User: The target is an FeS cluster biogenesis domain-containing protein from Cohnella: MNIKWSDEAIQEIQNRFGADTKVWKLVSDSEGCGCSVNGVPTLWAIHSPQNGELNAESNHFEVWYEQQHEVFFDDYMRITYQPDKRAFTLASDGQIYSNRLKLEDRRTAESVK

The starting design is a 72-residue minibinder: GDEELRAMVRRMEPILVRKARLRLKRNGGKGKEAIHARIIEELENVLKSRFANDEKKFEEVFEHLKRVVLQQ

What does the site look like?

Reply: The target offers a hydrophobic patch, Val71 and Phe72, flanked by acidic Glu70, Asp74 and Asp75. From the binder's first helix, Met12 and Ile15 cover the patch, Arg18, Lys19 and Arg23 pair with the aspartates, and Leu22 and Arg26 meet target Tyr76. The second helix sets Val46 against target Gln68 and Val71. All structures and outcomes here are a model's predictions, plausible but untested by experiment.

User: With that design as the reference, what does leucine 5 to valine do?

Reply: The candidate ranks higher and becomes the reference. Neither side chain at this first-helix position keeps contact with the target. Binder Ile15 gains target Phe73 while binder Met8 leaves target Val37, so the benefit may be indirect.

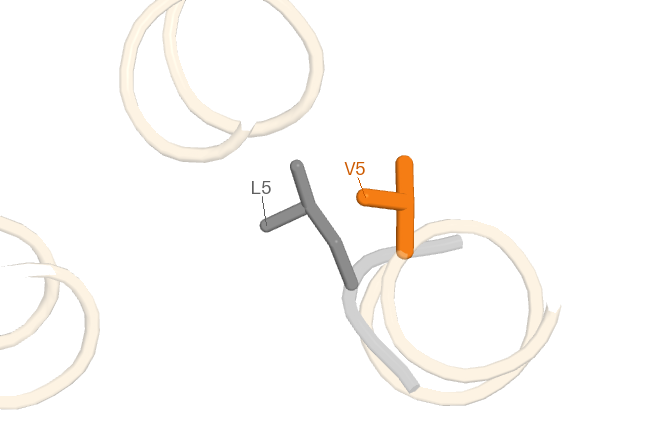
Leucine 5 to valine, old side chain gray and new orange, with no target residue (blue in close-ups) near enough to draw. Each close-up shows one of several predicted models, with close polar atoms joined by dashes; the discussion ignores those that don't recur across predictions.

User: What about arginine 50 to glutamine, in the second helix?

Reply: Computed binding is about level, so the reference stays. The arginine only grazes target Glu31, whereas glutamine rests on target Val37. Binder Lys19 trades its salt bridge to target Asp75 for backbone hydrogen bonds, and the gains and losses may cancel.

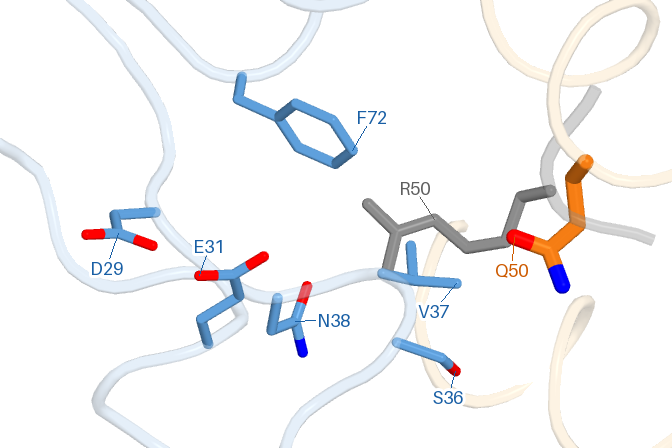
Arginine 50 to glutamine, with target Glu31, Val37 and Asn38.

User: And arginine 23 to asparagine?

Reply: This is expected to be a far weaker binder and is dropped. Arg23 forms a salt bridge with target Asp75, and after the edit the model cannot place the binder reliably. Short, neutral asparagine probably lacks the reach and charge that this aspartate calls for.

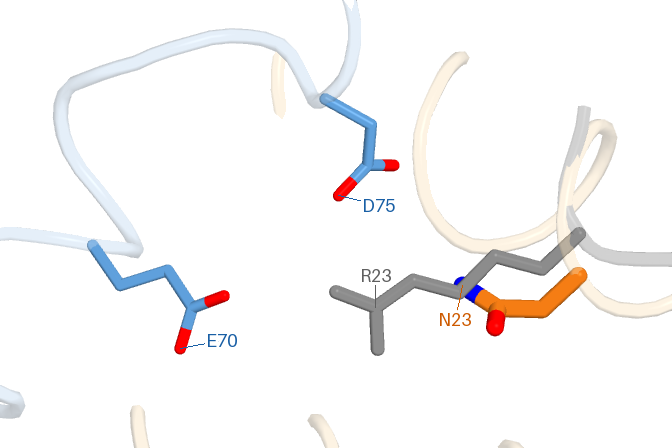
Arginine 23 to asparagine, with target Glu70 and Asp75.

User: How about arginine 11 to lysine with methionine 12 to glutamate?

Reply: Computed binding goes down sharply, and neither edit is kept. In the reference, Arg11 touches target Asn38, and Met12 covers target Val71 and Phe72. The candidate has no dependable placement. Burying a carboxylate against that greasy patch is a plausible cause, though the edits are not separated.

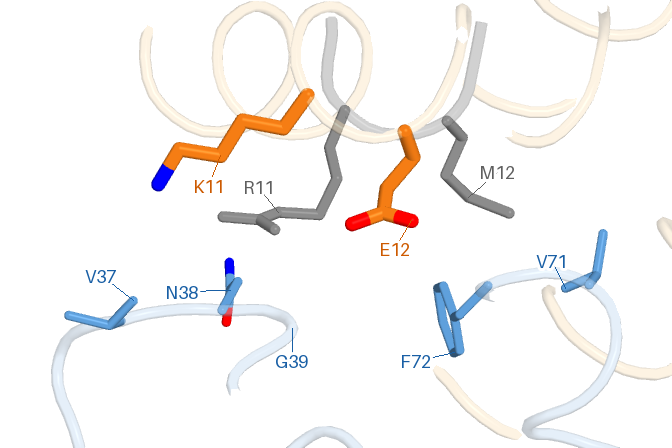
Arginine 11 to lysine and methionine 12 to glutamate, overlaid on the reference pose, with target Asn38, Val71 and Phe72.

User: What comes of arginine 11 to threonine, arginine 26 to tyrosine and valine 46 to glutamine?

Reply: The candidate ranks far lower and is set aside, its position on the target uncertain. The original residues meet target Asn38, Tyr76 and the hydrophobic patch, respectively. Polar glutamine may suit that patch poorly, but any of the three could contribute.

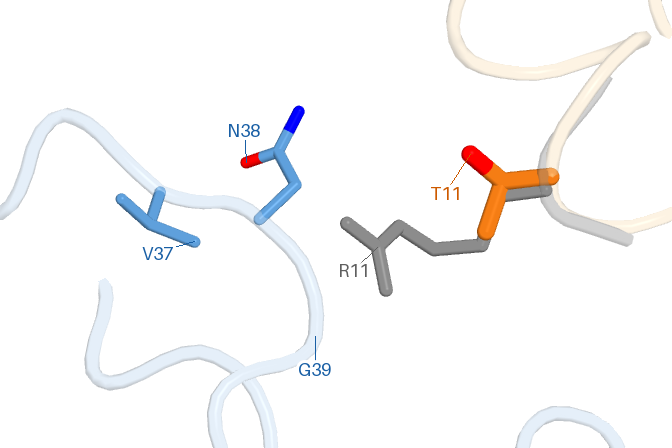
Arginine 11 to threonine, overlaid on the reference pose, with target Val37, Asn38 and Gly39.

User: And arginine 11 to threonine, arginine 18 to tryptophan and arginine 23 to asparagine?

Reply: Together they are expected to reduce affinity greatly, so the reference holds. The arginines that pair with target Asp74 and Asp75 both disappear, and no convincing complex emerges. Asn23 is damaging alone, so this says little about the other two edits.

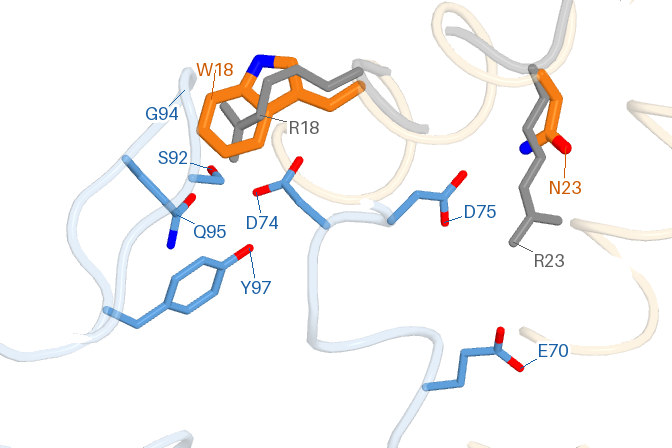
Arginine 18 to tryptophan and arginine 23 to asparagine, overlaid on the reference pose, with target Asp74, Asp75 and Gln95.

User: What about methionine 12 to tyrosine, isoleucine 15 to valine and lysine 19 to leucine?

Reply: By the model, this candidate is much less likely to bind, and it is discarded. Its placement is unresolved. Bulkier tyrosine and smaller valine may fit badly around target Phe72, while leucine cannot reproduce the lysine's bonds to target Asp75 and the Phe73 backbone.

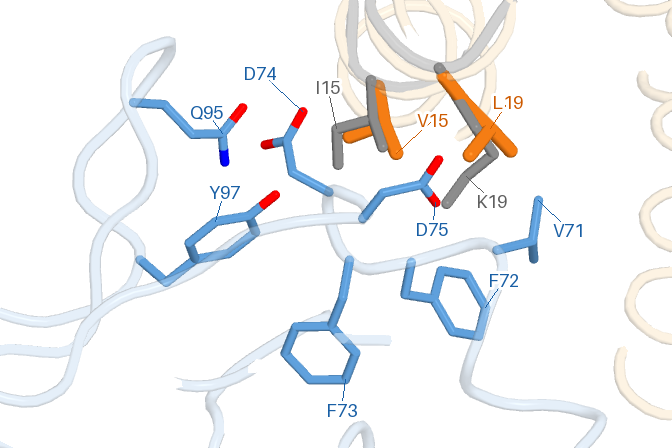
Isoleucine 15 to valine and lysine 19 to leucine, overlaid on the reference pose, with target Phe72, Phe73 and Asp75.

User: How do arginine 18 to leucine, leucine 22 to glutamate and arginine 26 to leucine fare?

Reply: They rank far lower and are not kept. The side chains that hydrogen-bond to target Gln95 and Tyr76 are gone, and the model finds no trustworthy arrangement. Removing two positive charges and adding a negative one probably suits this acidic surface poorly.

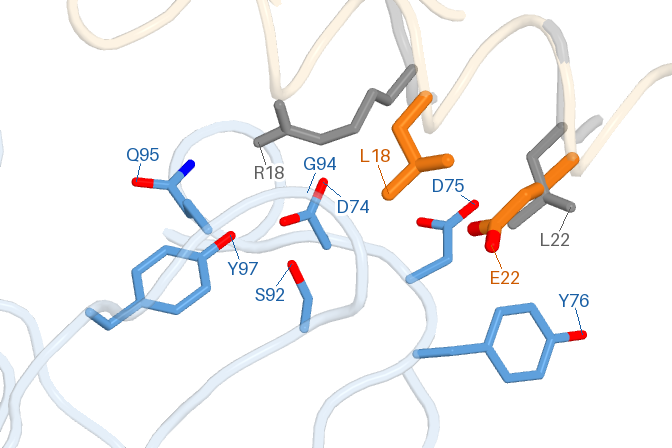
Arginine 18 to leucine and leucine 22 to glutamate, with target Asp74, Tyr76 and Gln95.

User: And methionine 12 to isoleucine, leucine 22 to lysine and arginine 50 to valine?

Reply: Predicted affinity hardly moves, leaving the reference in place. Ile12 keeps target Phe72 but loses Val71, Lys22 exchanges packing against target Tyr76 for a salt bridge to Asp93, and Val50 touches target Val37. Staying hydrophobic at position 12 may help make this combination tolerable.

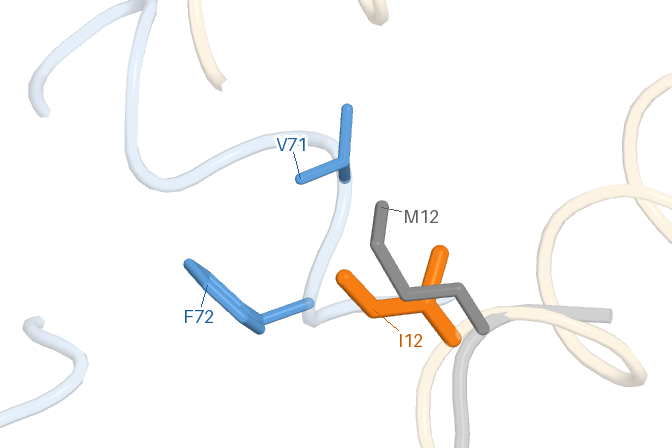
Methionine 12 to isoleucine, with target Val71 and Phe72.

User: What about arginine 11 to lysine, valine 46 to phenylalanine and arginine 50 to glutamine?

Reply: This is expected to be a stronger binder, and it becomes the reference. Lys11 lies against target Val37, Asn38 and Phe72, hydrogen-bonding to the Val37 backbone. Phe46 meets target Gln68, Val71 and Phe72, as valine does, and Gln50 has no lasting contact.

The binder also shifts: its Lys19 gains hydrogen bonds to the backbone of target Glu70 and Val71, while its Arg18 loses the salt bridge to target Asp74. The aromatic ring may cover the patch more fully, but no single edit can take the credit.

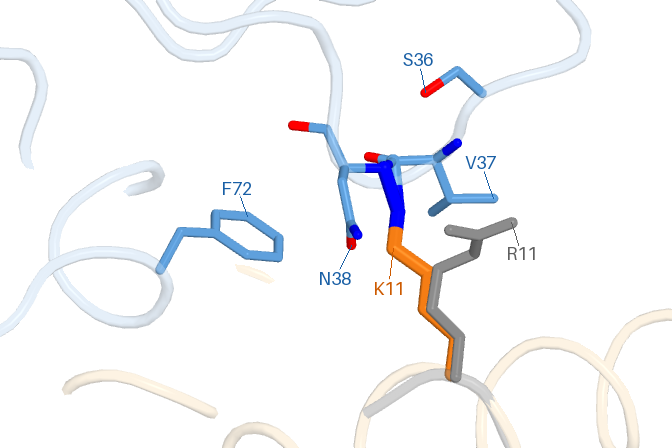
Arginine 11 to lysine, the old binder overlaid on the new pose, with target Val37, Asn38 and Phe72.

User: What do glycine 1 to serine and isoleucine 39 to threonine do?

Reply: Computed binding goes up, and both edits join the reference. Neither position, at the chain's start or in the second helix, steadily touches the target before or after. Binder Arg38 gains a salt bridge to target Asp75, while binder Lys19 loses its contacts with target Val71. The effect seems indirect.

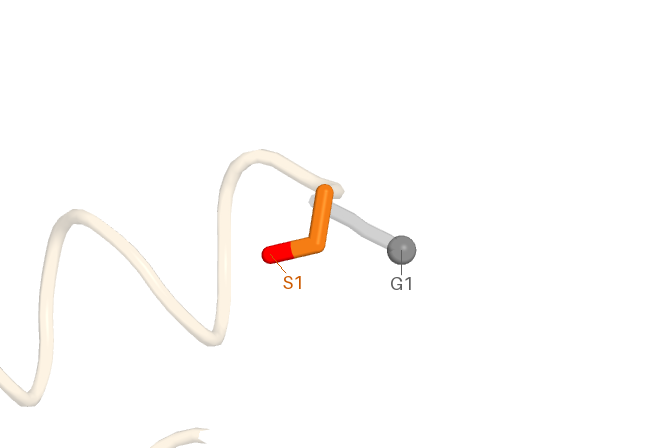
Glycine 1 to serine, the old binder overlaid on the new pose, with no target residue near enough to draw.

User: And leucine 22 to methionine?

Reply: It ranks about the same, so leucine stays. Leu22 now rests against target Asp74, whereas methionine only brushes target Asp93 and Gly94. The more flexible chain apparently finds little extra to hold.

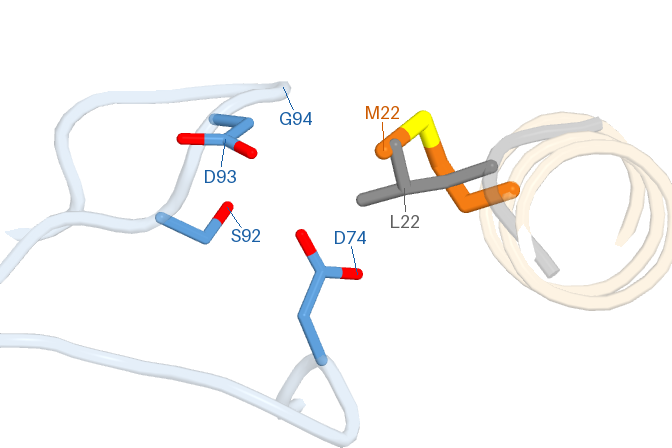
Leucine 22 to methionine, with target Asp74, Asp93 and Gly94.

User: How about lysine 19 to methionine with phenylalanine 46 to aspartate?

Reply: The pair is expected to reduce affinity steeply and is dropped. No reliable complex is predicted. Methionine cannot make the lysine's hydrogen bonds to the backbone of target Glu70 and Phe73, and aspartate puts a charge where a ring covers the hydrophobic patch. Either could account for the loss.

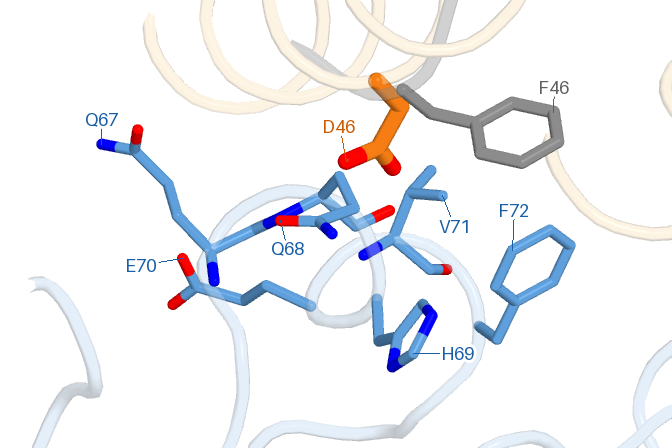
Phenylalanine 46 to aspartate, overlaid on the reference pose, with target Gln68, Val71 and Phe72.

User: What about leucine 22 to histidine, arginine 26 to tyrosine and serine 49 to threonine?

Reply: Computed binding is essentially unchanged, and the reference stands. His22 keeps target Asp74 and adds Asp93, Tyr26 still meets target Tyr76, and Thr49, in the second helix, still meets target Gln68. Keeping the same partners may explain the tolerance.

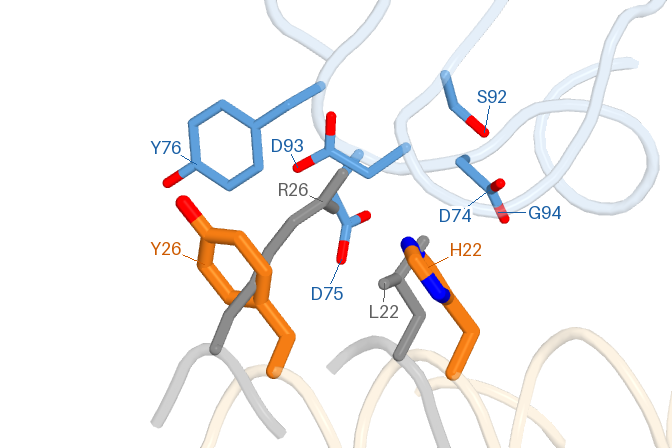
Leucine 22 to histidine and arginine 26 to tyrosine, with target Asp74, Tyr76 and Asp93.

User: And glutamate 42 to lysine, in the second helix?

Reply: The candidate is far less likely to bind, by the model, so glutamate stays. Glu42 sits near the like charges of target Glu70 and Asp75. Lysine forms salt bridges with both and keeps the packing against target Glu70 and Val71, which looks favorable. Binder Lys19 loses its hydrogen bond to the target Glu70 backbone, and binder Arg23 its packing against target Asp75, but the contacts do not readily explain so large a drop.

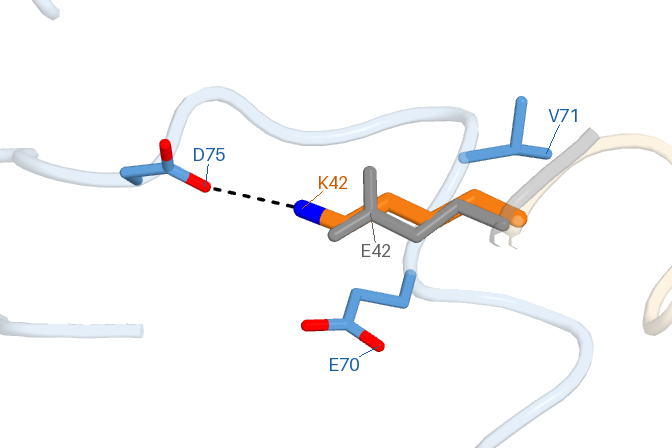
Glutamate 42 to lysine, with target Glu70, Val71 and Asp75.

User: What comes of arginine 18 to leucine, arginine 26 to tyrosine and asparagine 45 to glutamine?

Reply: This candidate ranks far lower and is not kept. The original residues touch target Gln95, Tyr76 and Gln67, respectively, and the edited binder has no clear placement. Since Tyr26 is tolerated in another combination, suspicion falls on Leu18, nonpolar in a polar setting, or the longer Gln45 in the second helix.

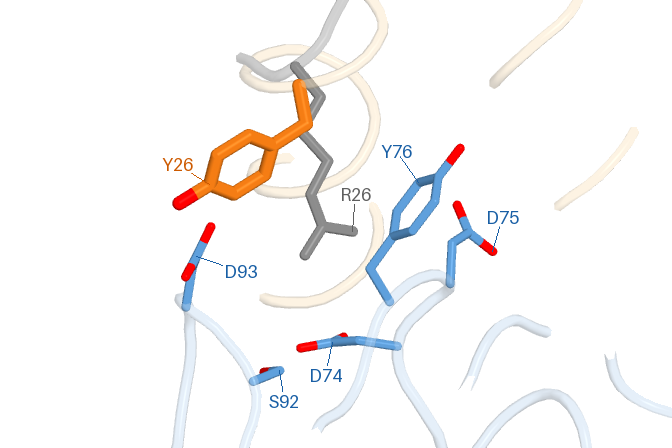
Arginine 26 to tyrosine, overlaid on the reference pose, with target Asp75, Tyr76 and Asp93.

User: Which design is best overall?

Reply: The current reference, which ranks far higher than the start. It carries Ser1, Val5, Lys11, Thr39, Phe46 and Gln50: SDEEVRAMVRKMEPILVRKARLRLKRNGGKGKEAIHARTIEELENFLKSQFANDEKKFEEVFEHLKRVVLQQ

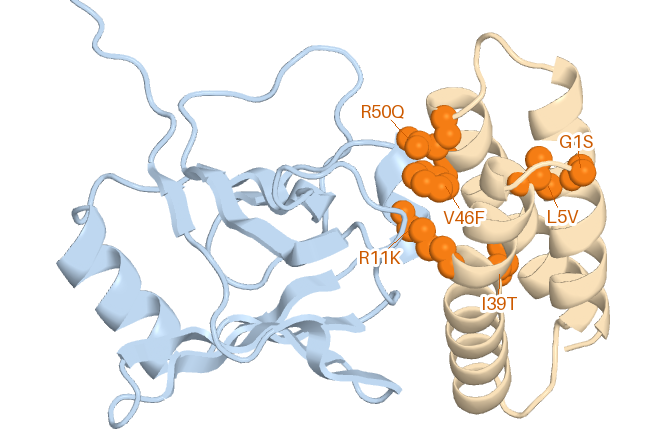
The final complex, target pale blue and binder pale orange, with side chains that differ from the start as orange spheres.

User: What does this target want from a binder?

Reply: The predictions favor a hydrophobic center, with binder Met12, Ile15 and Phe46 covering the target's Val71 and Phe72 patch. Around it they favor long, positive side chains: Arg23 and Arg38 pairing with target Asp75, Lys19 hydrogen-bonding to the target backbone, and Arg18 against target Gln95. Binder positions 22, 26, 49 and 50 accept some variety.

They argue against asparagine at binder position 23 and lysine at 42, the latter a warning that extra salt bridges need not help. Less certainly, because the evidence comes from combined edits, they disfavor acidic or polar residues at 12 and 46, and nonpolar replacements for Arg18 and Lys19.